# Reshaping a minibinder against a Desulfobotulus anti-sigma factor antagonist

An aspartate stands out at this site: a negative charge in a loop, wedged in sequence between two leucines and a methionine. It belongs to the target, an anti-sigma factor antagonist from Desulfobotulus, and nearby lies a helix whose glycines leave the backbone exposed.

Target sequence: MLDIRRQNINQVEILHLQGVLNAETSPLLEEVLQQISQMPLPMVLLCVEDLEYISSAGMGCFIGAIGSIRKKGGDLRFAGMQPRVKRIFTLLDMEDFFPQFDSMEKGLASFSEGQ

Starting binder, a helical design of 91 residues: SREELKAFVKEFFDDPEAIEKIVRFLEEEGLSVRMAKRIVAVALSIDFYKTKGLSEEEVRKLLEEFLELFGGGDEDFKRLGRELLRELFSD

Structure prediction before any mutation:
Amino acid sequence: MLDIRRQNINQVEILHLQGVLNAETSPLLEEVLQQISQMPLPMVLLCVEDLEYISSAGMGCFIGAIGSIRKKGGDLRFAGMQPRVKRIFTLLDMEDFFPQFDSMEKGLASFSEGQ
Amino acid sequence: SREELKAFVKEFFDDPEAIEKIVRFLEEEGLSVRMAKRIVAVALSIDFYKTKGLSEEEVRKLLEEFLELFGGGDEDFKRLGRELLRELFSD
Repeated sequence: MLDIRRQNINQVEILHLQGVLNAETSPLLEEVLQQISQMPLPMVLLCVEDLEYISSAGMGCFIGAIGSIRKKGGDLRFAGMQPRVKRIFTLLDMEDFFPQFDSMEKGLASFSEGQ
Repeated sequence: SREELKAFVKEFFDDPEAIEKIVRFLEEEGLSVRMAKRIVAVALSIDFYKTKGLSEEEVRKLLEEFLELFGGGDEDFKRLGRELLRELFSD
């Protein structure tokens, strides 16, 4: 079960993920990311403090979206990543590829700095 | 070793045919541990698009964007990613 709460602050699309991101639940997130990627400047912050688990299918969702987002000058960034879900990023050597921040506030500020 | 590569790939894929293709690709190229991890990430990108029904040509276009972003100018990585695409779409 995955819950996605969406809000927009300072032109950043904030997605609060709670629960499990796997092959069964990832279609919900894929639809939201596809919609956001159609924006002229897709700036996405994934708040994952309450995310319990992420599978390879969940990672595929982010990997599949990042190219089109960055091509438009946007980005897909993370806030509140916990050790329990960080493992798959480490296993794929992607810790630096997806910018990560300790809090939503720091993640939001990162978009204002042009980074 | 092949056994270590296979164990690693199995963490991300369930299809025995896909696993074998990826393991064979990694083994034949003689990749460092870091490069092997990065190529498995490419395999995930390809699999994501392939399961959505995109053609090899459609995936190739999207993959080029990912290869540039993830590869950071590493031409060997990008070449390997393109070769993997052909392998995963081949019957």

Every structure and binding effect here comes from computation, and none from laboratory measurement. Substitutions are always in the binder, and each variant is compared with the parent, the best design up to that point.

## F12M and F70L

F12, on binder helix 1, hydrogen-bonds through backbone to target S56 and rests against S56, I88, L91 and L92. F70, on helix 4, meets target M94 and F97. Predicted affinity falls sharply, and the variant has no reliable placement. Removing aromatic bulk from both patches together may be too much.

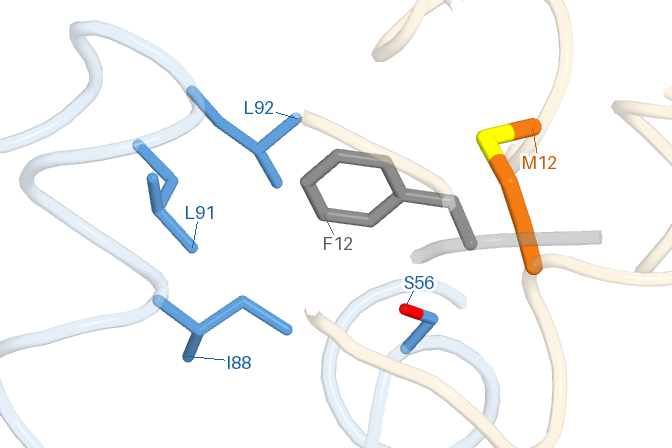
F12M beside target S56, I88, L91 and L92, with the old side chain gray, the new one orange and target residues blue. These views use one predicted model apiece and draw its polar contacts as dashes; the text counts only contacts that most of the models share.

## F12L and F66I

This variant pairs leucine at 12 with a substitution at F66, which lies against target I63, M94 and F97. It underperforms in silico, and its binding geometry is uncertain. Branched isoleucine may fill that hydrophobic patch less well than a ring, though neither substitution is isolated.

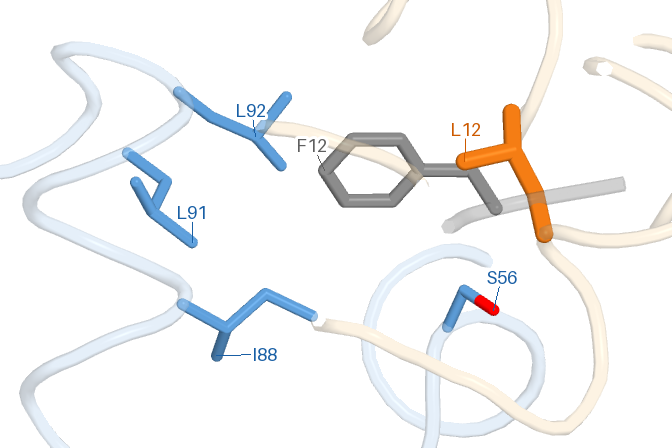
F12L with target S56, I88, L91 and L92.

## F12L and L69F

Here F12L accompanies a change at L69, the helix 4 residue touching target G67, R70 and F97. Predicted affinity decreases steeply. With no trustworthy complex to inspect, crowding by the new ring at 69 is only a guess.

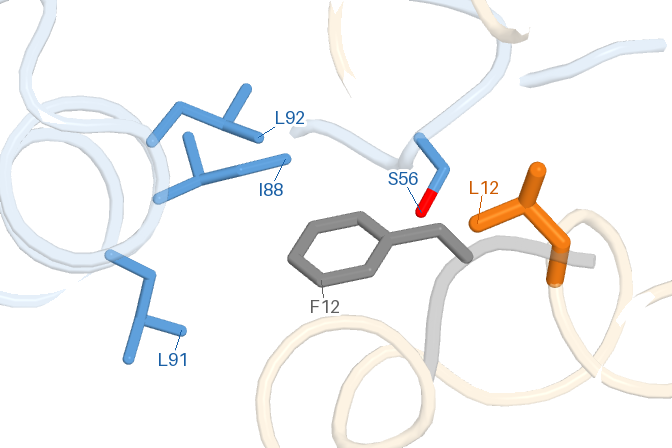
Target S56, I88, L91 and L92 around F12L.

## F48Y and Y49I

On binder helix 3, F48 covers target E30, G60, C61 and G64, while Y49 touches G64 and hydrogen-bonds to its backbone. Predicted affinity falls, and the docking becomes uncertain. Flat rings suit glycine-rich surfaces, so losing one at 49 could hurt, as could burying a hydroxyl at 48.

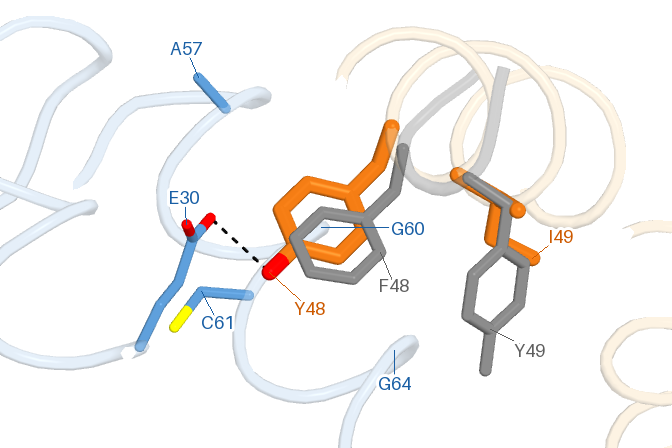
F48Y and Y49I with target E30, A57, G60, C61 and G64.

## F66W and F70Y

Both original phenylalanines contact target M94 and F97, and F66 also reaches I63. The pair of larger, more polar rings underperforms in silico. No dependable pose emerges, but the patch may lack room for them.

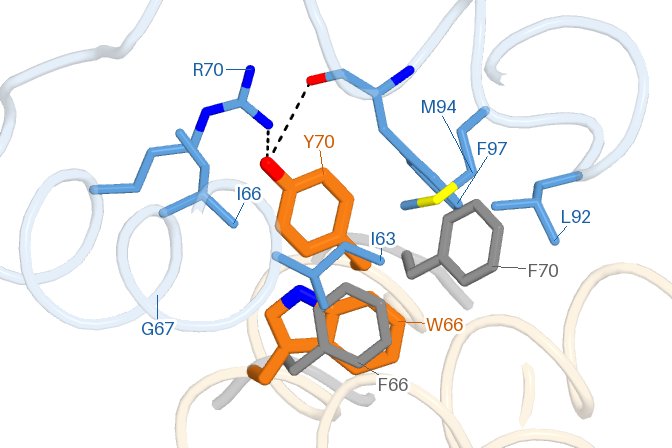
F66W and F70Y near target I63, I66, G67, R70, L92, M94 and F97.

## L44Y, K52R and F70L

On helix 3, L44 touches target S56 and L92, and K52 forms a salt bridge with target E30. F70 sits on the M94 and F97 patch. Predicted affinity falls a long way, leaving no credible arrangement. Arginine preserves the charge, so the reshaped hydrophobic positions are the likelier culprits.

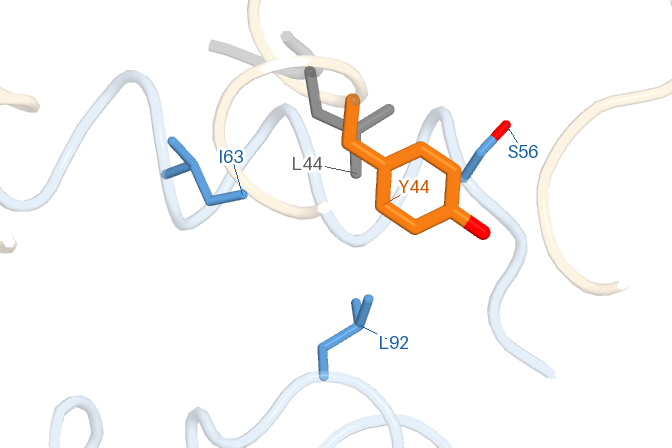
L44Y beside target S56, I63 and L92.

## F8Y and R34K

Binder F8 leans on target L91, and R34 pairs with D93, the loop aspartate. Predicted affinity is essentially unchanged, so the parent stays. Y8 hydrogen-bonds to the L91 backbone and K34 keeps the salt bridge. A new hydrogen bond may merely replace one to water.

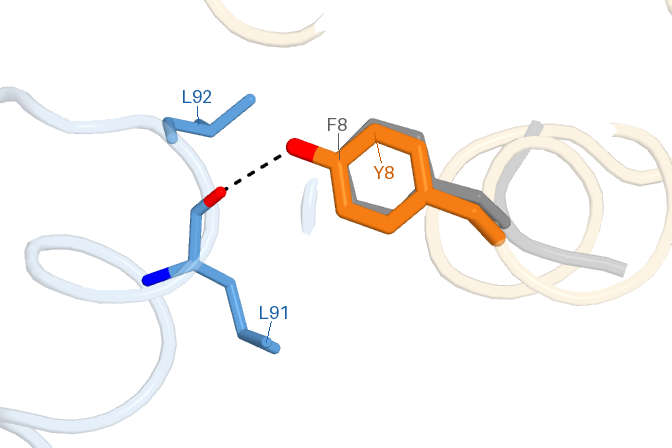
F8Y with target L91 and L92.

## S45L and E65D

S45, on helix 3, only grazes target I63, while E65, on helix 4, forms a salt bridge with target K71. Predicted affinity rises, making this the new parent. L45 now presses against I63 and D65 retains the bridge. Better hydrophobic coverage is a plausible explanation, although the substitutions are not tested separately.

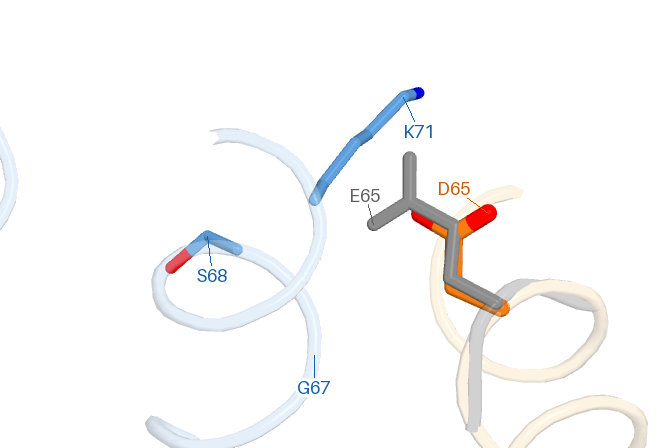
E65D near target G67, S68 and K71.

## E11T, A41F, L44V and L69K

Binder E11 pairs with target R87, and A41 brushes I63, L92 and M94. L44 now contacts target I63 and L92, while L69 meets G67, R70 and F97. The variant underperforms badly in silico and cannot be placed with confidence. A ring at 41 could clash, and lysine at 69 could repel R70, among other possibilities.

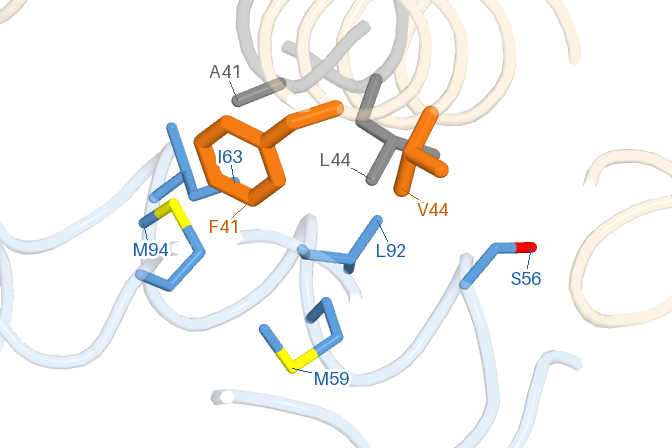
A41F and L44V among target S56, M59, I63, L92 and M94.

## Y49L and L69V

Y49 holds target G64 by contact and a backbone hydrogen bond, and L69 spans G67, R70 and F97. Predicted affinity decreases. V69 keeps those neighbors, but L49 has no lasting contact. Binder D65 gains target G67, while F48 loses G64 and R38 loses a salt bridge to D93. A ring at 49 may help seat helix 3 on the glycines.

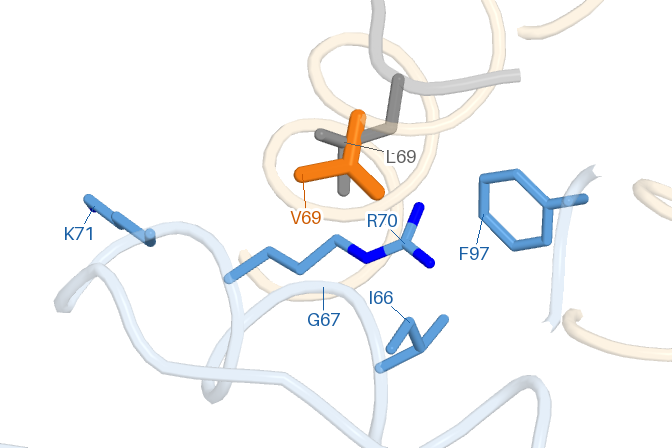
L69V with target I66, G67, R70, K71 and F97.

## F12Y, Y49S and F70G

These rings serve separate parts of the target: F12 the region around S56 and L91, Y49 the G64 backbone, and F70 the M94 and F97 patch. Predicted affinity falls heavily, and no convincing complex forms. Serine and glycine probably strip away too much surface, and glycine can also destabilize a helix.

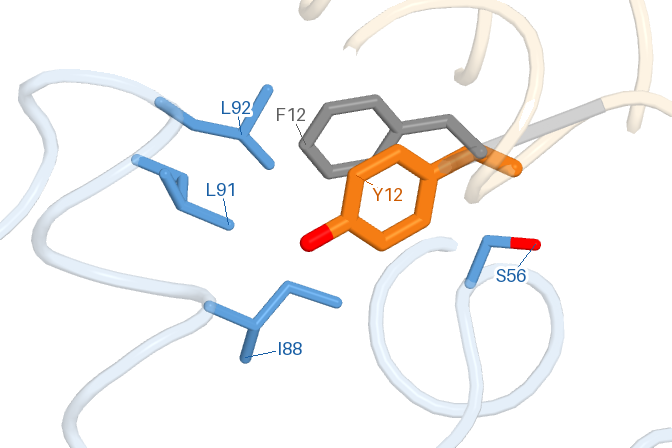
F12Y, laid onto the parent's pose, with target S56, I88, L91 and L92.

## R34Q and L44Q

R34 supplies a salt bridge to target D93, and L44 lies against I63 and L92. There is a large decrease in predicted affinity. Q34 hardly reaches D93, and Q44 keeps L92 but loses I63. On helix 1, F8 loses target L91, and F12 loses S56 and I88. Neutralizing a charge pair and putting an amide among hydrophobic residues could both contribute.

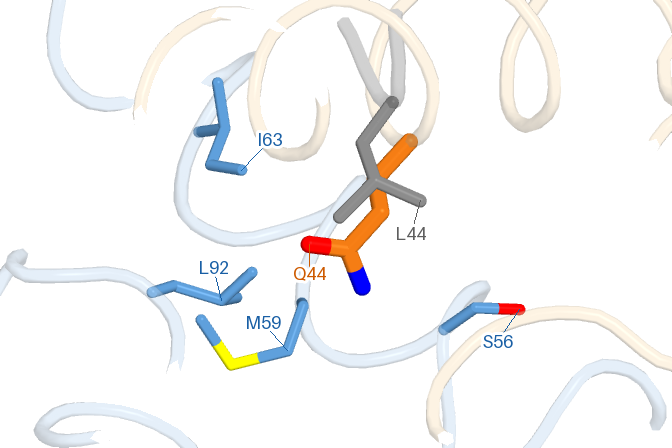
L44Q beside target S56, M59, I63 and L92.

## E11L, F12Y, L44E and F70M

In the parent, E11 pairs with target R87, F12 sits by S56 and the leucines, L44 touches I63 and L92, and F70 meets M94 and F97. This combination underperforms by a wide margin in silico, with its placement unresolved. Burying a carboxylate at 44 would be costly, but blame cannot be assigned.

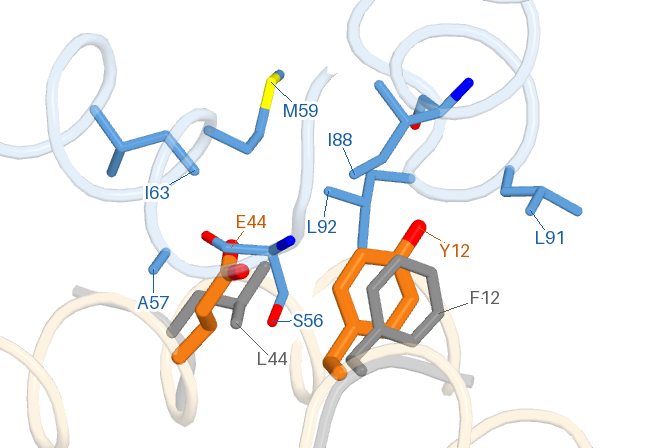
F12Y and L44E, laid onto the parent's pose, with target S56, A57, M59, I63, I88, L91 and L92.

## K37R, K52R and D65V

K37, on helix 3, touches target L92 and D93. K52 and D65 form salt bridges with target E30 and K71, respectively. Predicted affinity increases, and all three substitutions carry forward.

R37 lies along L91 and L92, R52 adds close contact to its E30 bridge, and V65 trades the K71 bridge for contact with G67. Binder R34, R38 and F70 also settle against D93. Closer packing apparently outweighs the lost charge pair.

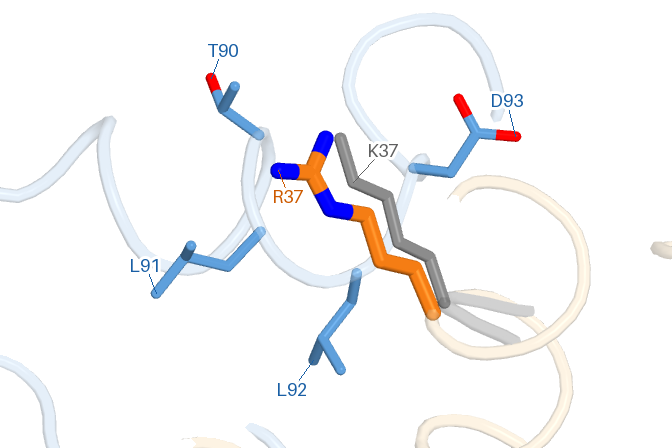
K37R with target T90, L91, L92 and D93.

## F12L and V40T

F12 still has its backbone hydrogen bond to target S56 and its contacts with S56, I88, L91 and L92. V40, on helix 3, touches L92. The variant outperforms in silico and becomes the parent.

T40 keeps L92, while L12 holds only S56, hydrogen bond included. Binder F13 gains target A57, and I19 gains S56 and L91. Meanwhile F8 leaves L91, E11 loses its R87 bridge and R34 packs less against D93. The smaller leucine may let this end of the binder resettle. F12L also appears in two earlier losing variants, so its effect seems to depend on the accompanying residues.

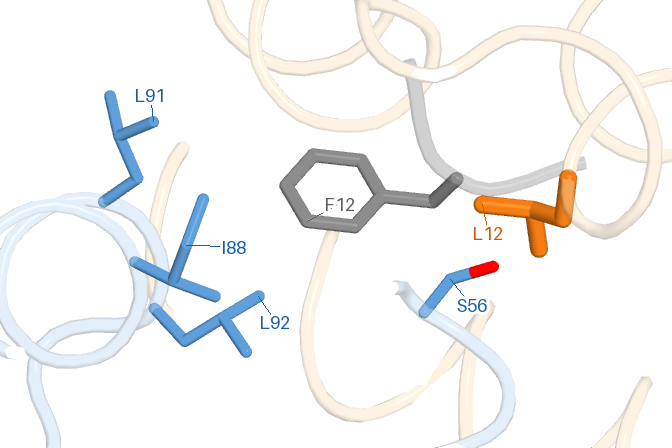
F12L next to target S56, I88, L91 and L92.

## E17F and R38K

E17, in a binder loop, has no persistent target contact. R38, on helix 3, touches target D93 and forms a salt bridge with it. Predicted affinity rises again, and both substitutions are kept. K38 preserves those interactions and F17 stays off the target, while binder E20 gains L91 and R34 regains close contact with D93. The effect may be indirect.

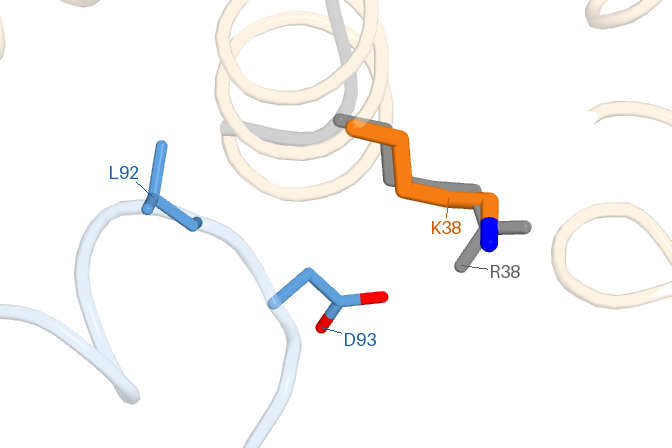
R38K beside target L92 and D93.

## F8L, Y49F, L62R and E68K

Only Y49 consistently engages the target here, through G64 and its backbone. F8 on helix 1 and L62 and E68 on helix 4 do not. The set outperforms in silico and is adopted as the parent. F49 stays on G64 without the hydrogen bond, suggesting that the ring matters more than the hydroxyl. The other new residues remain out of contact, so the interface does not explain the gain.

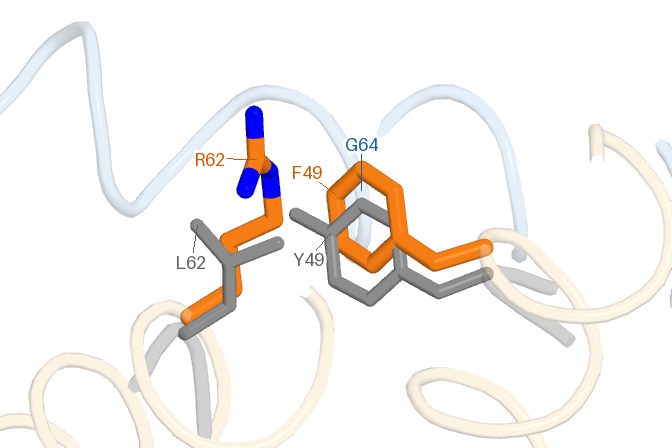
Y49F and L62R with target G64.

## L45H and F70E

L45 rests on target I63, and F70 on D93, M94 and F97. Predicted affinity falls, so the parent is retained. H45 still touches I63. E70 keeps F97 but loses M94, which binder A41 picks up, and brings its negative charge close to D93. Repulsion and lost hydrophobic cover are likely causes, though histidine may contribute.

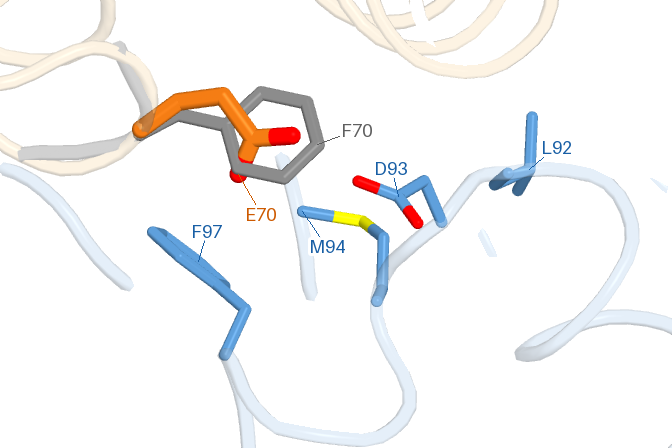
F70E near target L92, D93, M94 and F97.

## The resulting design

The best design overall is the one produced by F8L, Y49F, L62R and E68K. It also carries F12L, E17F, K37R, R38K, V40T, S45L, K52R and D65V. Its predicted affinity is far higher than the starting binder's, and its interface is modelled with confidence.

Final sequence: SREELKALVKELFDDPFAIEKIVRFLEEEGLSVRMARKITAVALLIDFFKTRGLSEEEVRKRLEVFLKLFGGGDEDFKRLGRELLRELFSD

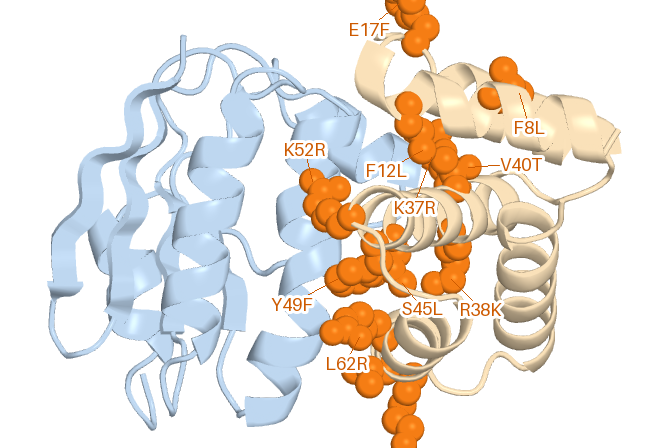
The whole final complex, with the target pale blue, the binder pale orange and side chains that differ from the start as orange spheres.

## What this target wants

The predictions favor a hydrophobic center on binder helix 3: leucines at 44 and 45 against target I63, and flat rings at 48 and 49 over the G60 and G64 surface. On helix 4, they favor F66, L69 and F70 around target F97, with both phenylalanines reaching M94, and accept valine at 65 against G67. Every variant replacing L44 or F70 fares worse, although always with other substitutions present.

At the edges, the models favor positive side chains: R34, R37 and K38 around target D93, and R52 opposite E30. Binder I19 ends up covering target I88, L91 and L92, while L12 keeps the backbone hydrogen bond to S56. The salt bridges to target R87 and K71 appear dispensable.

The predictions argue against polar residues at 44, a negative charge near D93, losing the ring at 49, and extra bulk at 41 or 66. Since substitutions come in groups, these preferences are best read as properties of combinations.